User: The target is UPF0122 protein B5F80_07905, from Bacillota.

Target sequence: MLEDVVRKGRLLDIYGPLLTERQRRCMEMYFEMDLSLTEIGEELNISRQGAYDMLRRASRSLEEYEERLHLLARNDAAREKLDQAAALLEQGTAEQIEQAAHILKEIEL

Starting antibody Fv, numbered sequentially along each chain: VH: QVQLVESGGGVVQPGRSLRLSCAASGFFFSWRDMHWVRQTPDRGLEWVAIITSSKGKKFYADSVKGRFTISRDNYKNTLYLQMNSLRAEDTAVYFCARVQYLRGSSPLPGYWGQGTLVTVSS VL: DIQMTQSPSTLSASVGDRVTITCRASQSVDDWLAWYQQKPGKAPKLLIYKASFLQTGVPSRFSGSGSGTEFTLTISGLQPDDFVTYYCLQLGDPLTFGQGTKVEIK

Predicted complex (target, then binder):
């Protein structure tokens, strides 16, 4: 549950533009604004079940985009390497600066 | 290297408030989701709250919902926990922790600070 | 909330022993389970994530297994620094820790 909310928000940040406007708004209301299915239905002039169906289909689409494109996974990997390099540069010996440069060159975009 | 340093703990009476801080360094703070987790000898480790880096979405354990507020200042690289209406059961060591996303994007508390003690007693 | 039951609460062993610690979840958490080590007065340290993957820098004598509702942490060949407390954490709903297992020298 908690992990699902965080993950959906992260996928929505990357892939939201690929959803229809109604799907994107529905996902934002549920996963980012904590609106209930009833509240979403009222806002979008659809039933509670209609809001649930829209969330389910949009969530499946977001997961399919990530399964094909892996942009979230690639961003996570790059950020891990950038954090490693930043930690080395904070200490800043000549060896650590060279190690940081090596790590930065290994980042795949 | 990753460092997380909690501060602001102390002794307070029930019903009072306290604000904890967590100073972060050695990584890009603005990219990382962050947790608060607390520990007592009798109840062990208990998750308290998470704040996301994107859009600042906040989630709380039921035991603190409505009383605690997690927040962040990305300019100061600092995580906060505002604790209101404190109760004796809130007595604990409070840790901040940085989320580490590994193999499937779980919000795993991967790196932890050393903690700050909050004691709530009459 | 998903309840985590960790056993045993205390385990006595000798250097070199192989020990296992068990966590059971009240409902399935798939493989969303982590193991932590905590030395007295220190913060928890991540050992195992996603039930069986070893965190960087953790010795290979630590291993994890399980899925669904039952998980184990195994320490093969206990070292002096391993006589500390271990916790499991489920990451499914909301984050819930086990009660801990203290490993004591016999």
């Amino acid at each position: 549950m908690l992990e699902d909310v965080v993950r959906k928000g992260r996928l929505l940040d990357i892939y939201g533009p690929l959803l229809t406007e109604r799907q994107r708004r529905c996902m934002e209301m549920y996963f980012e604004m904590d609106l209930s299915l009833t509240e979403i239905g009222e806002e979008l002039n659809i039933s509670r079940q209609g809001a649930y169906d829209m969330l389910r289909r949009a969530s499946r689409s977001l997961e399919e985009y990530e399964e094909r494109l892996h942009l979230l996974a690639r961003n996570d990997a790059a950020r891990e390497k950038l954090d490693q390099a930043a930690a080395l540069l904070e200490q800043g010996t000549a060896e650590q600066i060279e190690q940081a440069a090596h790590i930065l060159k290994e980042i795949e975009l | 290297q990753v460092q997380l340093v909690e501060s602001g703990g102390g002794v307070v009476q029930p019903g009072r408030s306290l604000r904890l801080s967590c100073a972060a360094s050695g990584f890009f703070f603005s990219w990382r989701d962050m947790h608060w987790v607390r520990q007592t000898p009798d109840r062990g480790l208990e998750w308290v709250a998470i704040i996301t880096s994107s859009k600042g979405k906040k989630f709380y354990a039921d035991s603190v919902k409505g009383r605690f507020t997690i927040s962040r200042d990305n300019y100061k690289n600092t995580l906060y926990l505002q604790m209101n209406s404190l109760r004796a059961e809130d007595t604990a060591v409070y840790f901040c922790a940085r989320v580490q996303y590994l193999r499937g994007s779980s919000p795993l508390p991967g790196y932890w600070g050393q903690g700050t003690l909050v004691t709530v007693s009459s | 909330d998903i309840q985590m039951t960790q056993s045993p609460s205390t385990l006595s062993a000798s250097v070199g022993d192989r020990v296992t610690i068990t966590c059971r979840a009240s409902q399935s958490v798939d493989d969303w389970l982590a193991w932590y080590q905590q030395k007295p007065g220190k913060a928890p340290k991540l050992l195992i994530y996603k039930a069986s993957f070893l965190q960087t820098g953790v010795p290979s004598r630590f291993s994890g297994s399980g899925s669904g509702t039952e998980f184990t942490l195994t320490i093969s060949g206990l070292q002096p620094d391993d006589f500390v407390t271990y916790y499991c954490l489920q990451l499914g709903d909301p984050l819930t820790f086990g009660q801990g297992t203290k490993v004591e020298i016999k």

Expert: Every structure and binding effect here is predicted by computation rather than measured.

User: What does H:S106N do in CDR-H3?

Expert: H:Ser106 only grazes target Glu3. The variant ranks about level with the start, which remains the working design. H:Asn106 hydrogen-bonds to target Asp4 and the H:Tyr101 backbone to target Glu80, without evident benefit.

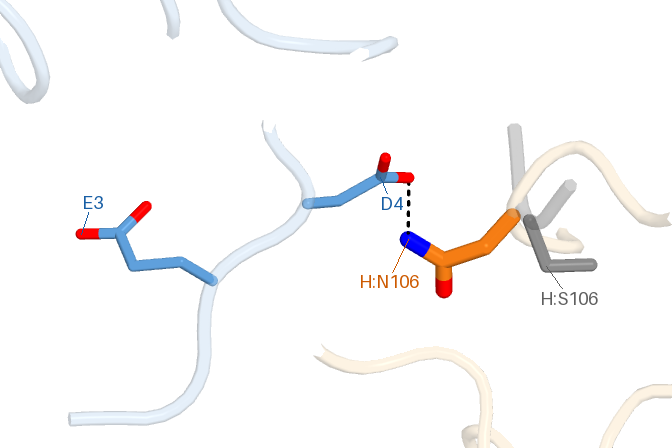
H:S106N beside target Glu3 and Asp4, with the old side chain gray, the new one orange and target residues blue. Only one of the repeated predictions is pictured each time, with dashes for its possible hydrogen bonds; the text follows the consensus of the predictions, so the two can differ.

User: What about H:Y101N, H:P107Y and L:L95F together?

Expert: H:Tyr101 rests against target Arg10 and Asp76, H:Pro107 against Glu3, and L:Leu95 against Leu2. This combination ranks lower. No reliable binding geometry emerges, so the cause is unclear.

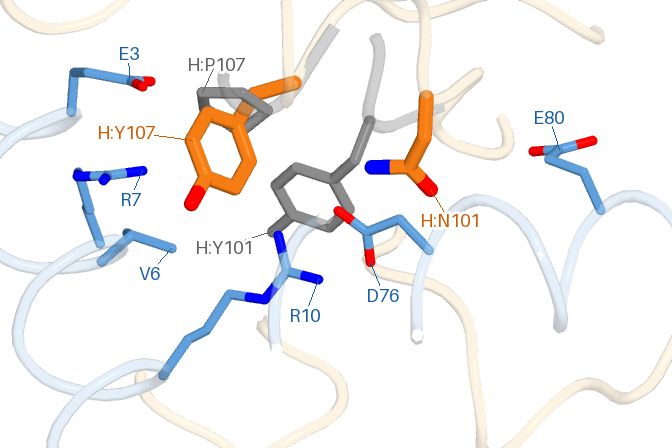
H:P107Y and H:Y101N among target Glu3, Val6, Arg7, Arg10, Asp76 and Glu80.

User: And L:W32F in CDR-L1?

Expert: L:Trp32 has no consistent contact with the target. The ranking hardly moves, so tryptophan stays, although the phenylalanine does lie against target Glu3.

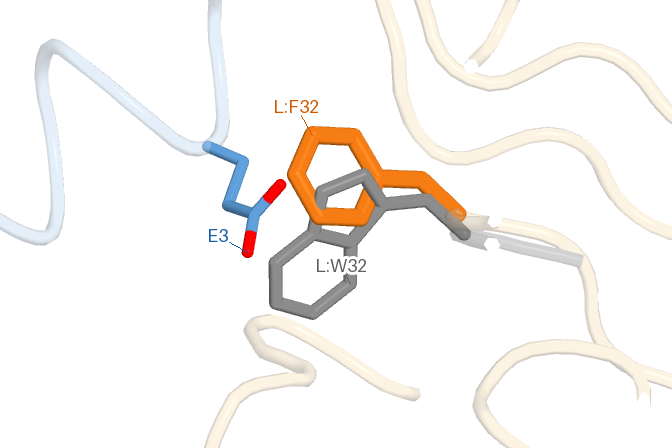
L:W32F near target Glu3.

User: How do H:F27W, H:R32Y and H:K55F fare?

Expert: H:Phe27 touches target Asp83, H:Arg32 forms salt bridges with Glu80 and Asp83, and H:Lys55 with Asp13 and Glu32. The variant ranks about the same and is set aside. H:Trp27 still touches Asp83, H:Tyr32 hydrogen-bonds to it, and H:Phe55 meets target Gly9, Leu12 and Glu32. These contacts may offset the lost charge pairs.

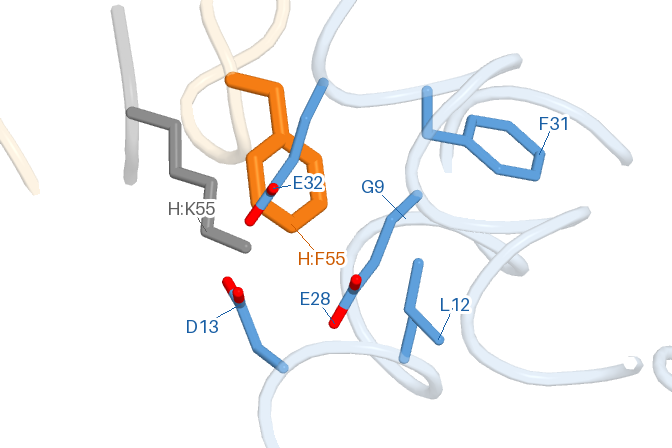
H:K55F with target Gly9, Leu12, Asp13 and Glu32.

User: What happens with H:K55R and L:G92L?

Expert: H:Lys55 in CDR-H2 pairs with target Asp13 and Glu32, while L:Gly92 in CDR-L3 just brushes Met1 and Leu2. Ranking higher, this becomes the working design. H:Arg55 keeps both salt bridges, L:Leu92 settles against Met1, and H:Leu102 reaches target Glu80, though H:Phe28 loses Ala86. The added hydrophobic contact plausibly helps, but neither replacement is tested alone.

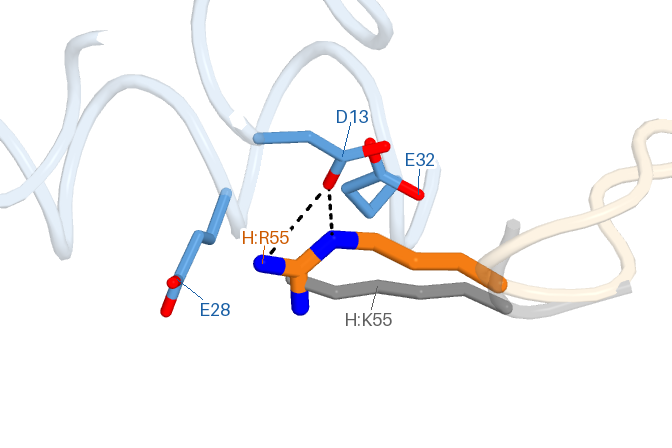
H:K55R with target Asp13, Glu28 and Glu32.

User: And H:G26P with L:L92K?

Expert: The H:Gly26 backbone hydrogen-bonds to target Ala87 and Glu90, and L:Leu92 contacts Met1. The pair ranks lower than the working design. Proline, which lacks an amide hydrogen, touches both residues without those bonds, and lysine scarcely reaches Met1. Either loss could matter.

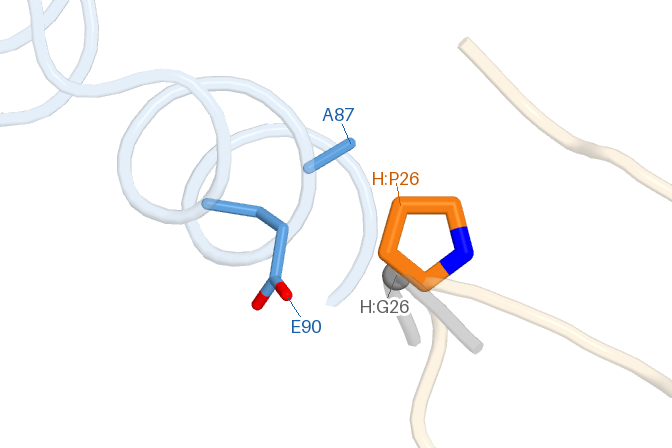
H:G26P next to target Ala87 and Glu90.

User: What do H:I50V and H:S54D do in CDR-H2?

Expert: H:Ile50 sits against target Leu2, and H:Ser54 hydrogen-bonds to Asp13. The variant ranks far lower, and the antibody cannot be placed with confidence. Repulsion between the new aspartate and Asp13 is a plausible cause, though the shorter valine may contribute.

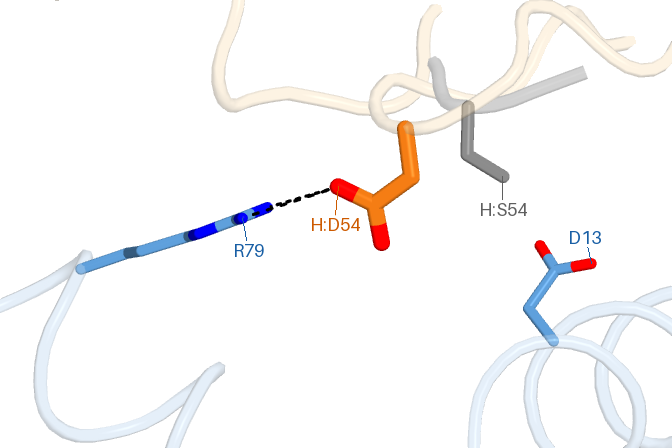
H:S54D with target Asp13 and Arg79.

User: How about H:G26A and H:F59Y?

Expert: H:Gly26 makes its backbone bonds to target Ala87 and Glu90, while H:Phe59 covers Leu2 and Val5. Together the replacements rank far lower. H:Ala26 loses those bonds, and L:Leu92 loses target Met1. H:Tyr59 keeps its contacts and adds Val6. Disturbing the glycine backbone or bringing a hydroxyl to a hydrophobic patch could each be costly.

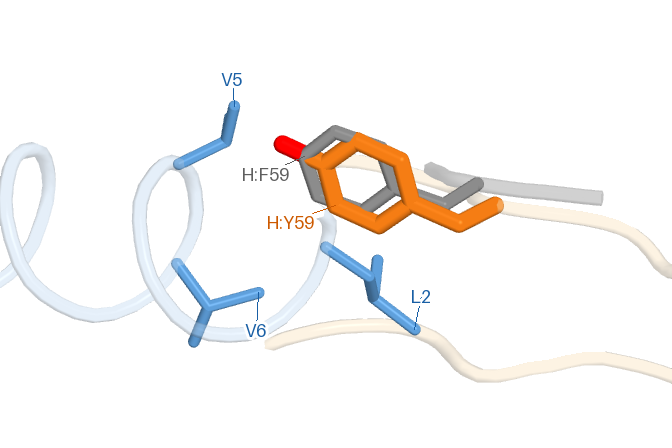
H:F59Y beside target Leu2, Val5 and Val6.

User: What does H:S54G do alone?

Expert: The serine hydrogen-bonds to target Asp13. With glycine, the design ranks far lower. The position no longer holds any steady contact, and a new salt bridge from H:Arg55 to target Glu28 does not compensate. This suggests that the small hydroxyl donor matters greatly.

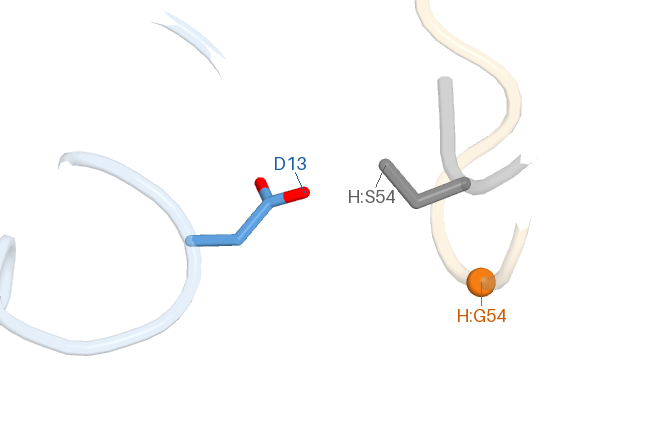
H:S54G beside target Asp13.

User: What about L:W32F on the current working design?

Expert: Here L:Trp32 lies against target Glu3. The variant ranks higher and is carried forward. Phenylalanine keeps that contact while H:Leu102 loses target Glu80, so the contacts do not explain the gain. Since this replacement is neutral in the starting design, its effect appears to depend on the surrounding sequence.

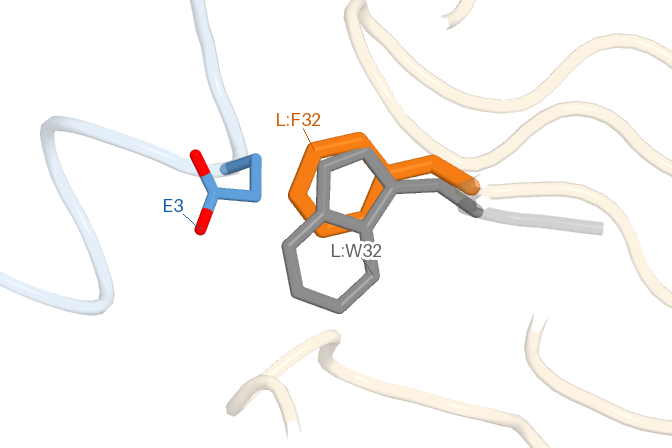
L:W32F alongside target Glu3.

User: And H:G104K in CDR-H3?

Expert: H:Gly104 makes no lasting target contact. Lysine there ranks far lower. Its positive charge lands near target Arg7, suggesting repulsion. L:Leu92 also loses a backbone hydrogen bond with target Glu3, and L:Pro94 its contact with Leu2.

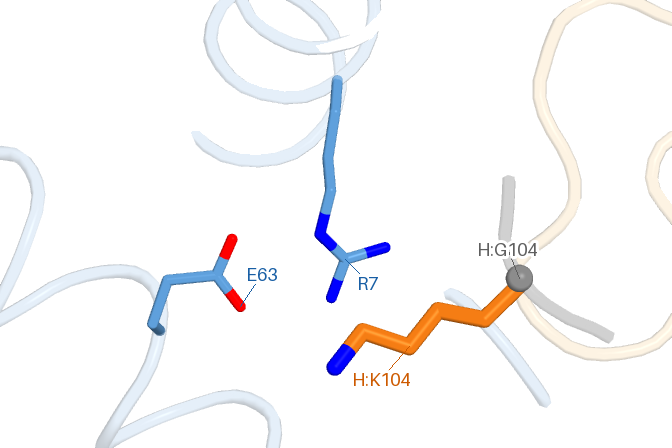
H:G104K with target Arg7 and Glu63.

User: How do H:F28W and H:W31Y fare in CDR-H1?

Expert: H:Phe28 rests on target Leu82 and Ala86 and bonds to Asp83 through its backbone, while H:Trp31 covers Arg79 and Leu82. This variant ranks far lower, with no dependable placement on the target. Ring size may matter along this helix, although the two effects cannot be separated.

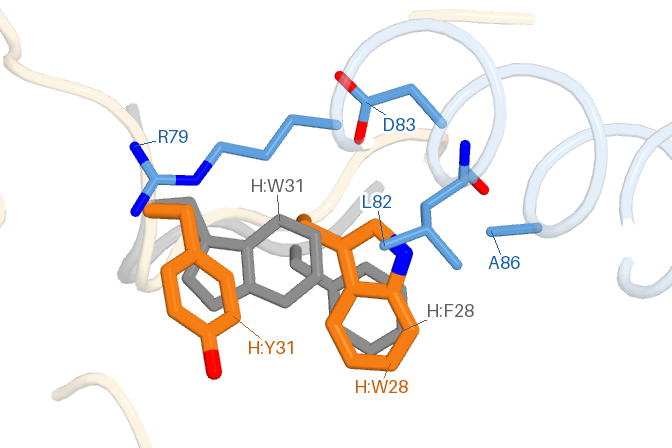
H:F28W and H:W31Y with target Arg79, Leu82, Asp83 and Ala86.

User: What comes of H:R55K, H:P107L and L:P94L?

Expert: At this point H:Arg55 pairs with target Asp13 and touches Glu32, H:Pro107 has no stable contact, and L:Pro94 meets Leu2. The trio ranks higher, and all three enter the working design. H:Lys55 bridges both acids, H:Leu107 nestles against Leu2, Glu3 and Val6, and L:Leu94 retains Leu2. H:Arg98 also gains salt bridges to target Glu80 and Asp83. Fuller coverage of the target's first helix is a likely contributor, but no single replacement can take the credit.

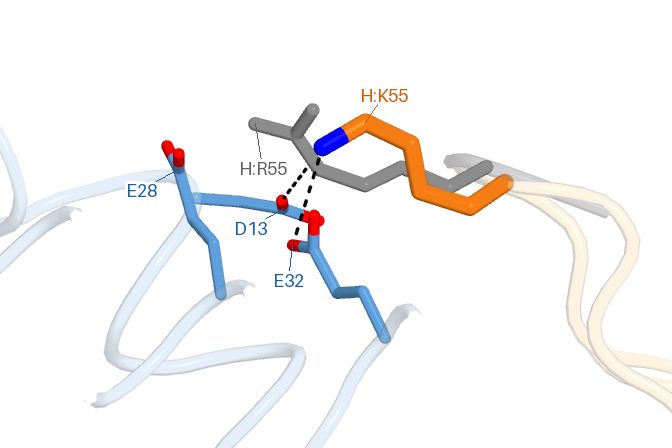
H:R55K with target Asp13, Glu28 and Glu32.

User: And H:S105T?

Expert: H:Ser105 only skims target Glu3. The ranking is essentially unchanged, and serine stays. Threonine is just as peripheral, so its extra methyl group apparently adds little.

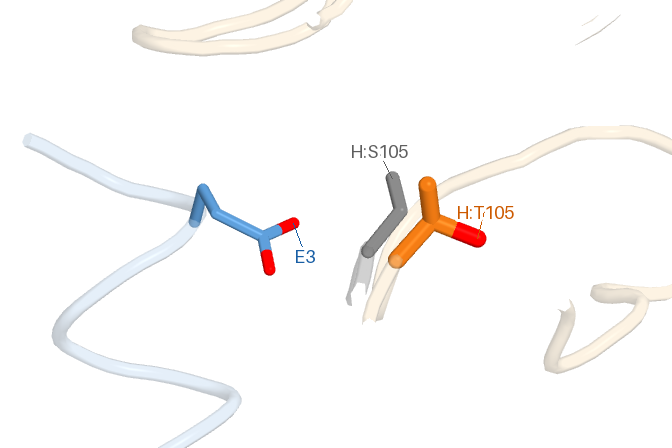
H:S105T near target Glu3.

User: What does H:Y101T do?

Expert: H:Tyr101 spans target Arg10 and Asp76. The replacement ranks lower. Threonine touches and hydrogen-bonds to Asp76 but no longer reaches Arg10, suggesting that the broad ring is worth more than the added bond.

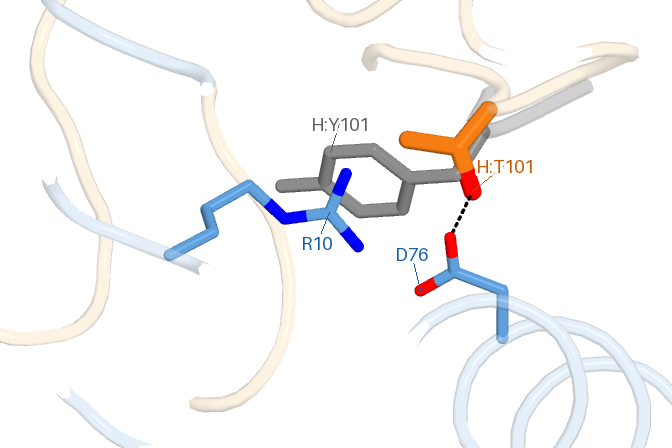
H:Y101T with target Arg10 and Asp76.

User: How about H:G26D, H:S54D and L:D93I?

Expert: H:Gly26 now only grazes target Asp83, Ala87 and Glu90. H:Ser54 bonds to Asp13, and L:Asp93 touches Met1 and bonds to the Leu2 backbone. The combination ranks far lower and yields no trustworthy complex. Both new aspartates would face acidic surfaces, and isoleucine has no hydrogen-bonding side chain, so any of the three could be responsible.

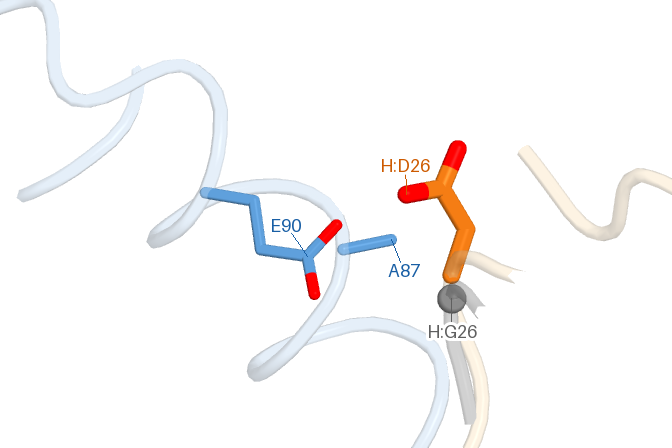
H:G26D near target Ala87 and Glu90.

User: And H:F59L with H:L107I?

Expert: H:Phe59 covers target Leu2 and Val5, and H:Leu107 contacts Leu2, Glu3 and Val6. These replacements rank far lower. H:Leu59 loses Val5, whereas H:Ile107 keeps its partners and adds a backbone bond to Glu3. H:Arg98 loses its bridge to target Glu80. The missing ring may be the cause, though isoleucine's branching could also matter.

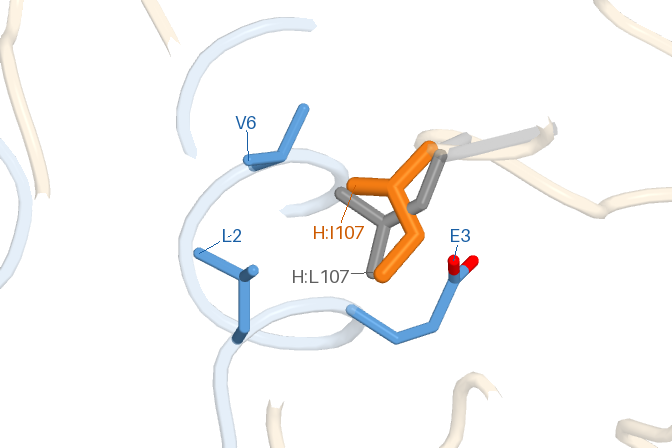
H:L107I with target Leu2, Glu3 and Val6.

User: What happens with H:G104D?

Expert: H:Gly104 lightly brushes target Glu3 and Arg7. The variant ranks about level, so glycine remains. Aspartate forms a salt bridge with Arg7 but also approaches target Glu66, and H:Arg98 loses Glu80. The gain and losses may cancel.

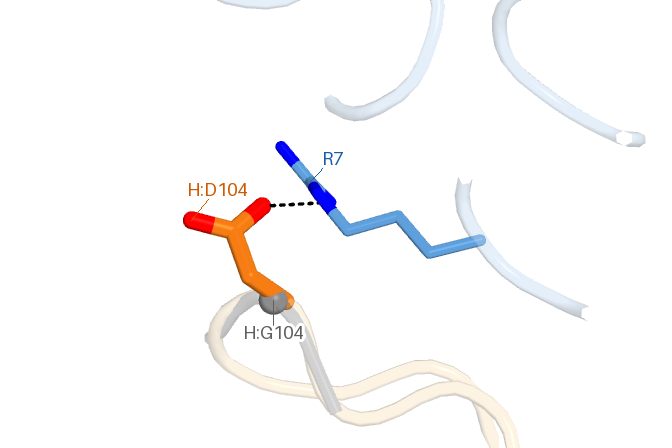
H:G104D beside target Arg7.

User: Which design is best overall?

Expert: It is the working design carrying H:P107L, L:W32F, L:G92L and L:P94L, with H:Lys55 restored. It ranks far higher than the start, and its interface is confidently predicted.

Final sequence: VH: QVQLVESGGGVVQPGRSLRLSCAASGFFFSWRDMHWVRQTPDRGLEWVAIITSSKGKKFYADSVKGRFTISRDNYKNTLYLQMNSLRAEDTAVYFCARVQYLRGSSLLPGYWGQGTLVTVSS VL: DIQMTQSPSTLSASVGDRVTITCRASQSVDDFLAWYQQKPGKAPKLLIYKASFLQTGVPSRFSGSGSGTEFTLTISGLQPDDFVTYYCLQLLDLLTFGQGTKVEIK

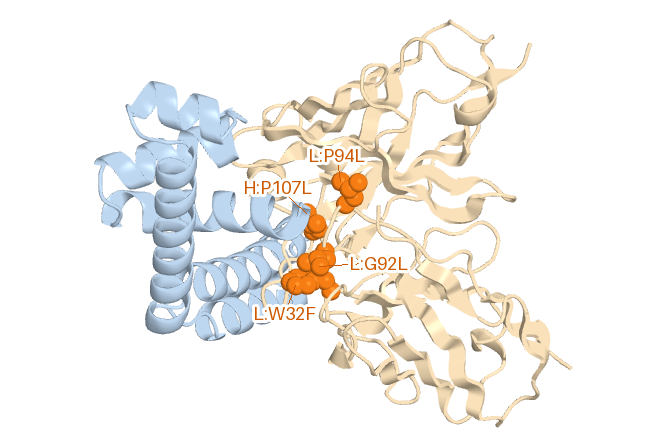
The whole final complex, with the target pale blue, the binder pale orange and side chains that differ from the start as orange spheres.

User: What does this target want from a binder?

Expert: The predictions favor hydrophobic cover over target Met1, Leu2, Val5 and Val6, supplied by H:Trp47, H:Phe59, H:Leu107, L:Leu92 and L:Leu94, with L:Phe32 against Glu3. They also favor aromatic rings elsewhere: H:Phe28 and H:Trp31 along the target helix from Arg79 to Ala86, and H:Tyr101 across Arg10 and Asp76.

Among polar contacts, the small donor H:Ser54 at target Asp13 has the clearest support. H:Lys55 complements Asp13 and Glu32, while H:Arg32 and H:Arg98 complement Glu80 and Asp83, although aromatics replacing H:Arg32 and H:Lys55 are tolerated in one combination.

For predicted binding, avoid removing the H:Ser54 hydroxyl, shrinking H:Tyr101 or placing a positive charge near target Arg7. Combined replacements argue more tentatively against acids facing the target's acidic patches, and against changing H:Gly26, H:Phe59 or the pair of H:Phe28 and H:Trp31.